# Shaping a nanobody against a Blautia HPr protein

The target is a PTS HPr component family protein from Blautia.

Target sequence: MCERTVRFSEINEIKEFVSAACRCKFDIDVVSGRIVIDAKSILGMLSLNWDEELRVVYEEQDPQFENVLQKYMTS

Starting nanobody, numbered sequentially rather than by an antibody scheme: QLQLVESGGGLVQAGGSLRLSCTASGSAYLMGWFRQGPGKEREFVAVIDLEDDDTYYVDSVKGRFTISRDNAKNTLYLQMNSLKSEDTAVYYCAAFAYGRASWAYWGKGTRVTVSS

Every structure and outcome here is a prediction, and none rests on a binding measurement.

## The binder's CDR3 loop and its neighbours

Compare S102Y, in the binder's third loop (CDR3), with the starting design: which is predicted to bind more tightly?

Result: The starting design. Neither can be placed reliably on the target, so no contact explains the cost of exchanging a small serine for an aromatic ring.

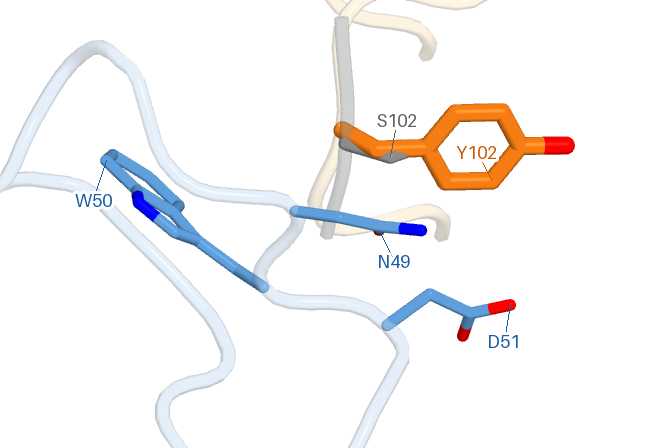
S102Y near target Asn49, Trp50 and Asp51, with the old side chain gray, the new one orange and target residues blue. Only one of the repeated predictions is pictured each time, with dashes for its possible hydrogen bonds; the text counts only contacts that most of the models share.

Does L30Y+F96D favour or disfavour binding?

Result: It disfavours predicted binding. The first loop (CDR1) gains a ring, while the base of CDR3 trades one for a negative charge. The binding geometry stays uncertain, and either substitution could be responsible.

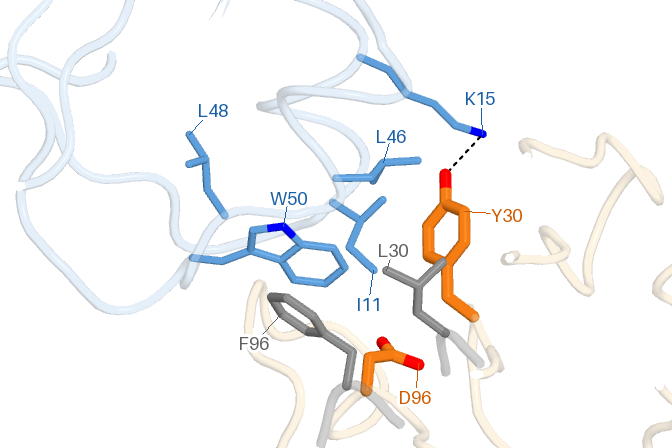
L30Y+F96D with target Ile11, Lys15, Leu46, Leu48 and Trp50.

Would F96I make the nanobody bind any differently?

Result: No, essentially no differently in the prediction. Isoleucine removes the ring but keeps the position hydrophobic, which may be why it is tolerated. Phe96 stays.

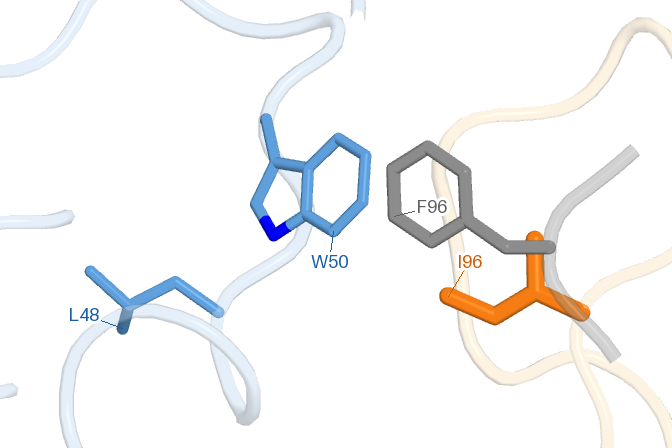
F96I beside target Leu48 and Trp50.

Would A101S+W103P be worth keeping?

Result: No, predicted binding declines. CDR3 gains a hydroxyl and swaps a large tryptophan for a backbone-constraining proline. That could reshape the loop, but there is no dependable complex to check.

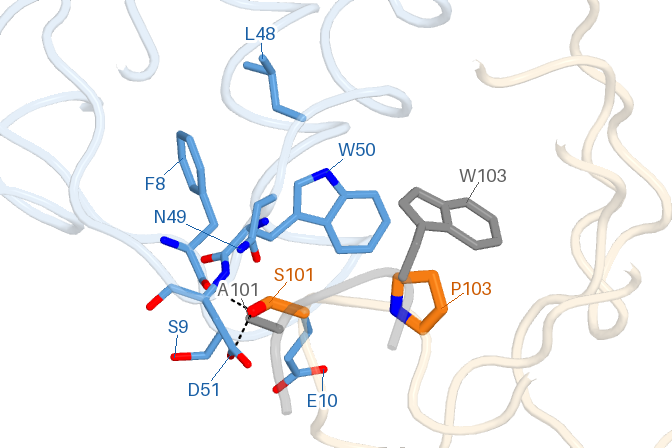
A101S+W103P near target Glu10, Leu48, Trp50 and Asp51.

Is it fair to say that S102R outperforms the starting design?

Result: No, their computed performance is on par. The long, positive arginine has no identifiable partner while the nanobody's placement is unresolved.

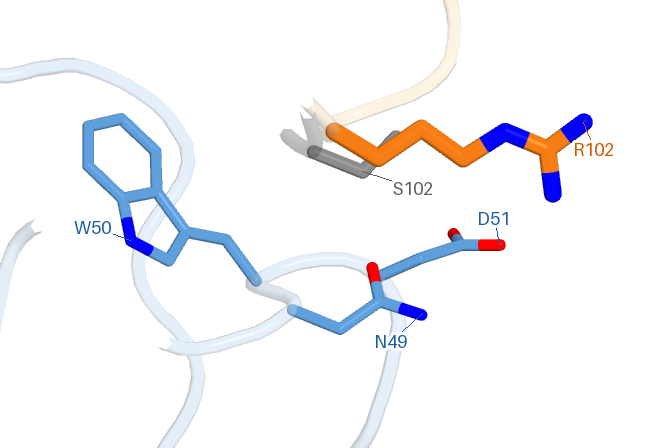
S102R with target Asn49, Trp50 and Asp51.

Which should bind more tightly, D52T+A101S or the starting design?

Result: The starting design is predicted to. The pair removes a negative charge from the second loop (CDR2) and makes CDR3 slightly more polar. Both designs containing A101S fare worse, but neither isolates it.

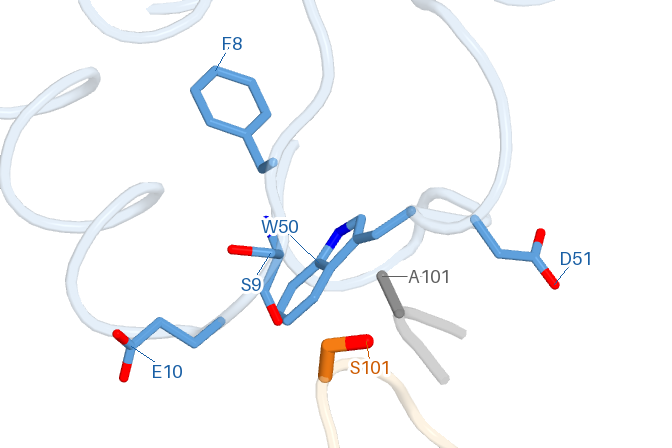
A101S near target Phe8, Glu10, Trp50 and Asp51.

Does Y29N+A101M help or hinder binding?

Result: It is expected to do neither. A small amide replaces a CDR1 ring, and a flexible methionine enters CDR3. Without trustworthy contacts, we cannot tell two neutral substitutions from two that cancel.

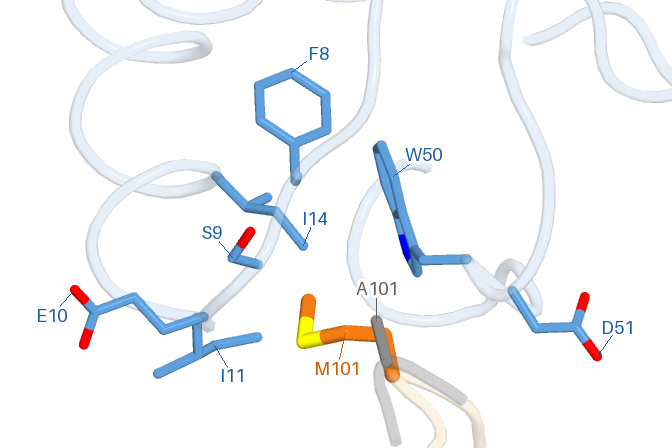
A101M among target Phe8, Ile11, Ile14 and Trp50.

## CDR2 and the surrounding loops

Would E51S change how the nanobody binds?

Result: No, modelled binding is about the same. Shortening this CDR2 side chain and removing its charge seems to matter little, and binder Glu51 is retained.

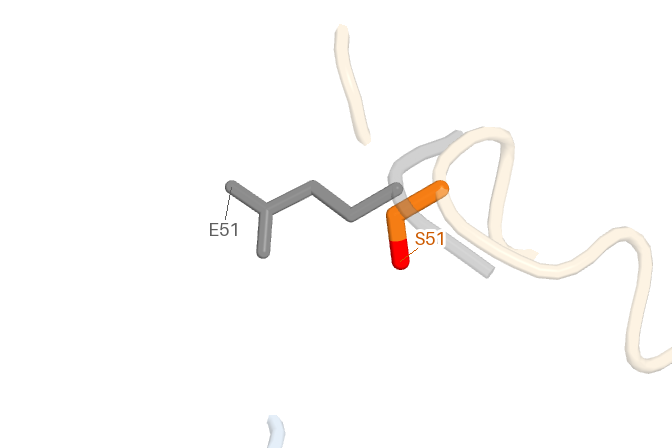
E51S, with no target residue close enough to be drawn.

If we adopted F96L+W103H, would it earn its place?

Result: No, computed binding falls. Both ends of CDR3 lose hydrophobic bulk. Since isoleucine is tolerated at position 96, we might suspect the loss of Trp103, though it is not tested alone.

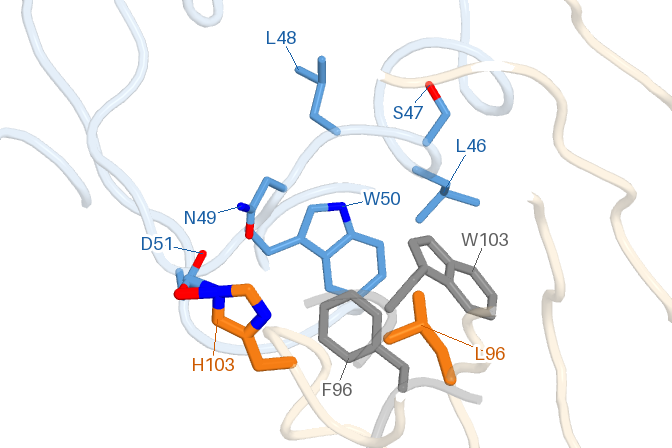
F96L+W103H beside the target stretch from Leu46 to Asp51.

Can we say that Y29L+D54Y beats the starting design?

Result: No, it is predicted to underperform. CDR1 gives up a tyrosine and CDR2 gains one in place of an acid. The arrangement on the target is too uncertain to supply a reason.

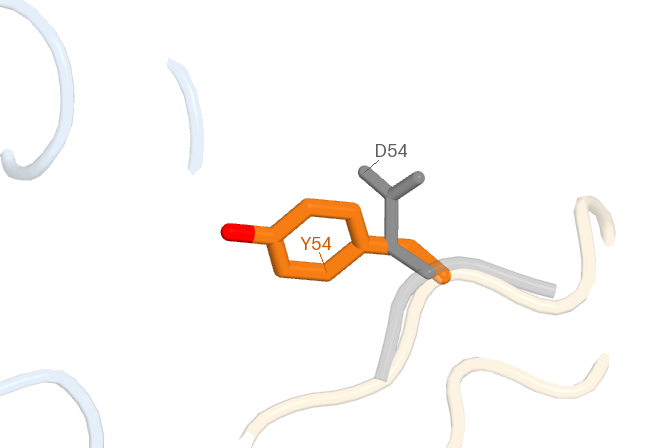
D54Y, with the old binder laid onto the new pose and no target residue near enough to draw.

Between D49M and the starting design, which binds more tightly?

Result: The starting design, by prediction, so it remains the best design so far. This single substitution suggests that binder position 49 prefers a short acid to a longer hydrophobic chain, although no reliable contact shows why.

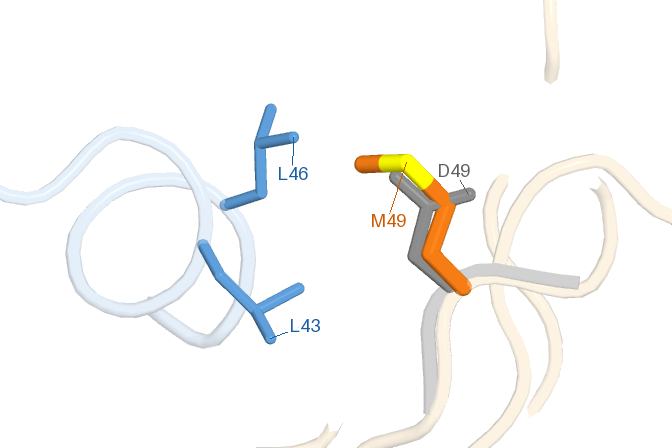
D49M near target Leu43 and Leu46, with the old binder laid onto the new pose.

Does Y56W+A101G favour or disfavour binding?

Result: It favours predicted binding by a large margin, and both substitutions are carried forward. The nanobody now takes a well-defined position. Its Trp56 lies against target Lys15, Ile42 and Leu43, a helical surface whose hydrocarbon side chains suit a broad indole ring.

Binder Gly101 forms a backbone-to-backbone hydrogen bond with target Trp50. Glycine's flexibility and lack of a side chain may let the main chains approach, but we cannot divide the credit between the two substitutions.

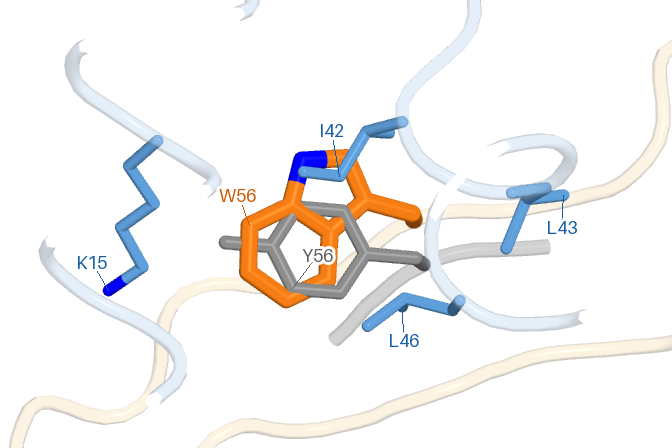
Y56W with target Lys15, Ile42, Leu43 and Leu46.

## Around target Ile11 and Trp50

Would Y29R+S102R bind any differently from the best design so far?

Result: Yes, more weakly in the prediction. Neither original residue touches the target consistently. Binder Arg29 now rests on target Ile11 and hydrogen-bonds to Asn12, but brings its positive charge near Lys15, while binder Arg102 only grazes target Asn49.

Elsewhere, binder Asp54 and Tyr98 lose their packing against target Lys15 and Trp50, respectively. Repulsion and these losses may outweigh the new contacts.

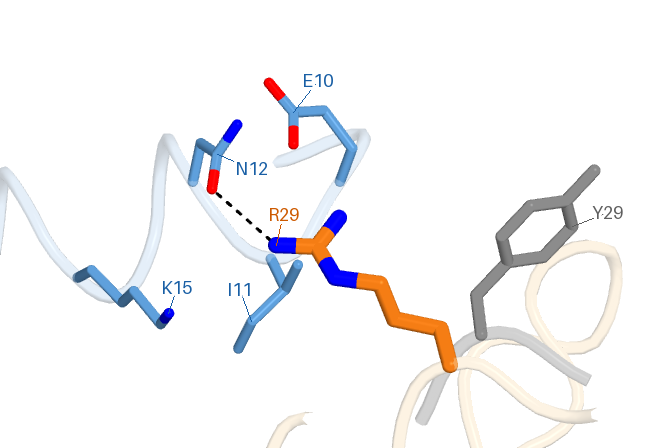
Y29R with target Glu10, Ile11, Asn12 and Lys15.

Is Y29R+R100Q worth adopting?

Result: Not especially; expected binding barely changes, and the pair is set aside. Arg29 again reaches target Ile11 and Asn12 and sits near Lys15, so its benefits and costs may balance. Binder position 100 only brushes target Asn49 and Asp51, whether it holds arginine or glutamine.

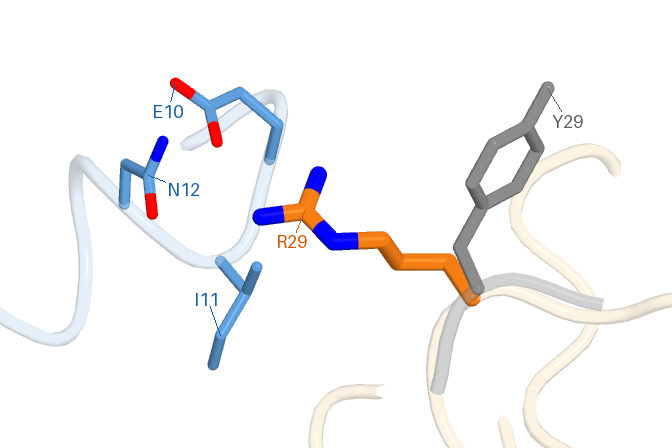
Y29R beside target Glu10, Ile11 and Asn12.

Does L30W+Y98H outperform the best design so far?

Result: No, its predicted binding is far weaker. Binder Leu30 contacts target Ile11, and tryptophan extends this to Lys15 and Leu46, with a hydrogen bond to Asn12. Binder Tyr29 and Phe96 also settle against Ile11. However, His98 loses the hold that Tyr98 has on target Glu10 and Trp50.

Crowding at position 30 or the change at 98 could be responsible. Added contacts alone do not make a better design.

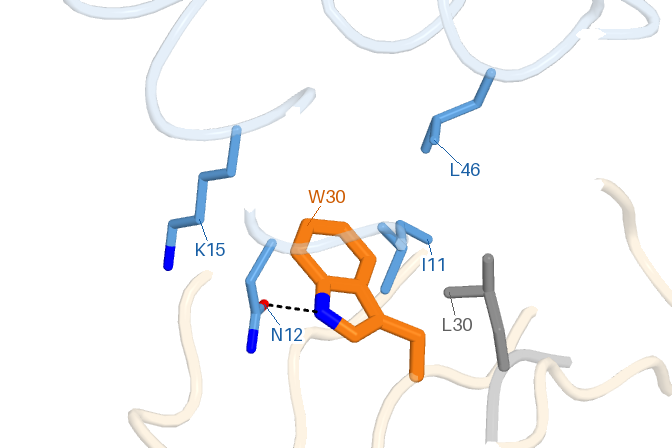
L30W among target Ile11, Asn12, Lys15 and Leu46.

Set F96T against the best design so far: which binds more tightly?

Result: The best design so far, by a wide computed margin. Binder Phe96 presses against target Trp50, whereas threonine makes no lasting contact. Binder Tyr98 also leaves target Glu10 and Trp50.

New contacts from binder Tyr29 to target Ile11, and from the Gly101 backbone to target Asp51, do not compensate. A small polar residue probably serves this hydrophobic spot poorly.

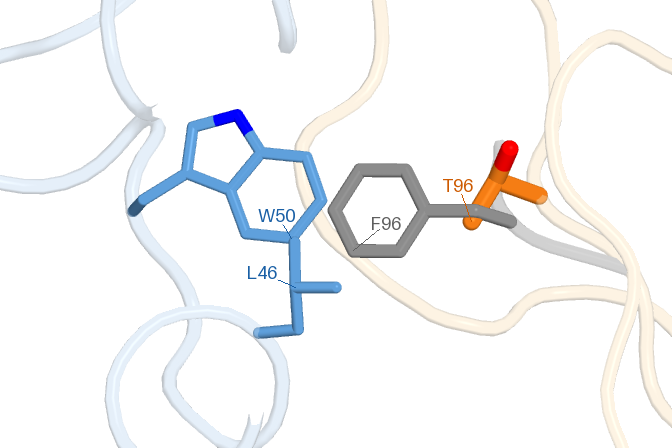
F96T near target Leu46 and Trp50.

Does Y29R+F96I work for or against binding?

Result: For it; predicted binding improves, and this becomes the best design so far. Unlike tyrosine, Arg29 engages target Ile11 and Asn12, and this time it adds a salt bridge to Glu10, which may offset the nearby Lys15. The binder's Gly101 backbone gains a hydrogen bond to target Asp51.

Ile96 only skims target Trp50, and binder Tyr98 again leaves Glu10 and Trp50. Those Tyr98 contacts therefore look dispensable here, and hydrophobic character at 96 may matter more than a ring. Neither substitution is tested alone on this background, so the gain belongs to the pair.

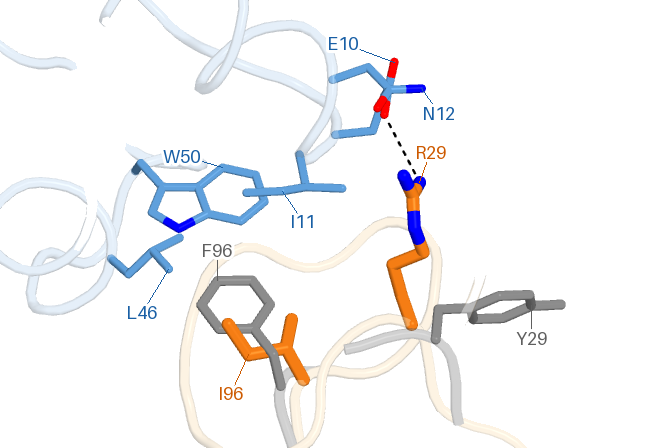
Y29R+F96I with target Glu10, Ile11, Asn12, Leu46 and Trp50.

## The target loop from Asn49 to Glu52

Would S102R, made on this background, alter binding?

Result: Yes, the design is predicted to bind more strongly, and the substitution is kept. Ser102 makes only glancing contact with target Asn49. Arginine lies along target Asn49 and Glu52 and forms salt bridges with Asp51 and Glu52, while binder Arg100 also pairs with Asp51.

A long, positive side chain suits this acidic loop. Yet the same substitution is neutral in the starting design and part of a weaker design in Y29R+S102R, so its value seems to depend on how CDR3 is positioned.

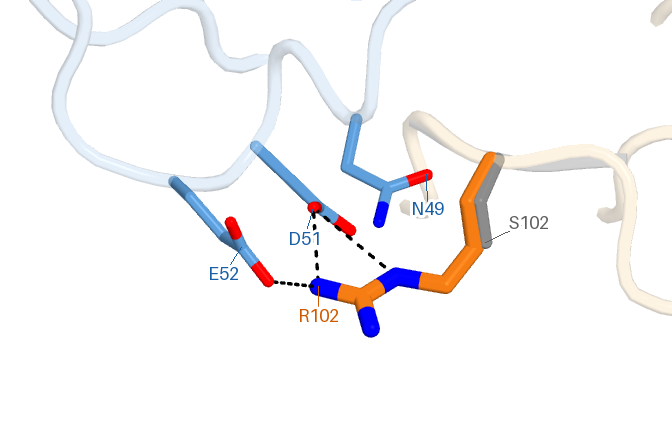
S102R beside target Asn49, Asp51 and Glu52.

## The target's helical face

Would D54Y+W56V be worth carrying forward?

Result: No, modelled binding declines sharply. Tyr54 still touches target Lys15 but cannot replace the salt bridge made by Asp54. Trp56 by now spans target Lys15, Ile42, Leu43 and Leu46, whereas the smaller valine reaches only Ile42 and Leu43.

Binder Val58 picks up target Leu43, but Arg29 withdraws from target Ile11, Asn12 and Lys15. Lost charge pairing and reduced hydrophobic cover are both plausible causes.

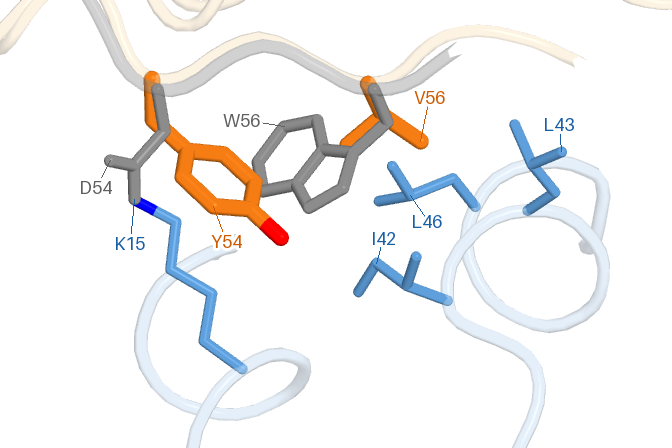
D54Y+W56V with target Lys15, Ile42, Leu43 and Leu46.

## The whole interface

The best design overall is Y29R+Y56W+F96I+A101G+S102R. It is predicted to bind far better than the start, with a confidently modelled interface.

Final sequence: QLQLVESGGGLVQAGGSLRLSCTASGSARLMGWFRQGPGKEREFVAVIDLEDDDTWYVDSVKGRFTISRDNAKNTLYLQMNSLKSEDTAVYYCAAIAYGRGRWAYWGKGTRVTVSS

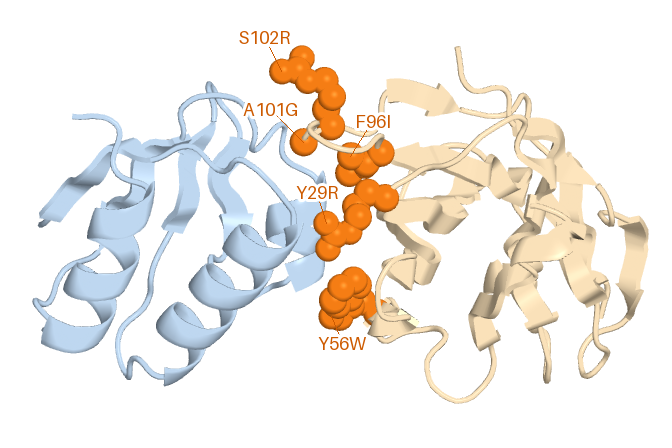
The final complex, with the target pale blue, the binder pale orange and side chains that differ from the start as orange spheres.

What does this target want from a binder? On its helices, the predictions favour hydrophobic cover. The large Trp56, with binder Phe44 and Val47, covers the patch formed by target Ile42, Leu43 and Leu46, while binder Leu30 meets target Ile11.

They also favour complementary charges. Binder Asp49, Asp52 and Asp54 surround target Lys15, binder Arg29 pairs with target Glu10, and binder Arg100 and Arg102 engage the acidic loop containing target Asp51 and Glu52. Backbone hydrogen bonds complete the fit: binder Gly101 bonds to target Trp50 and Asp51, and binder Trp103 to the main chain of target Leu46.

The predictions argue against a small polar residue at binder position 96 and against methionine in place of Asp49. Less certainly, because the evidence comes from paired substitutions, they discourage enlarging Leu30, shrinking Trp56, or replacing Asp54 or Trp103.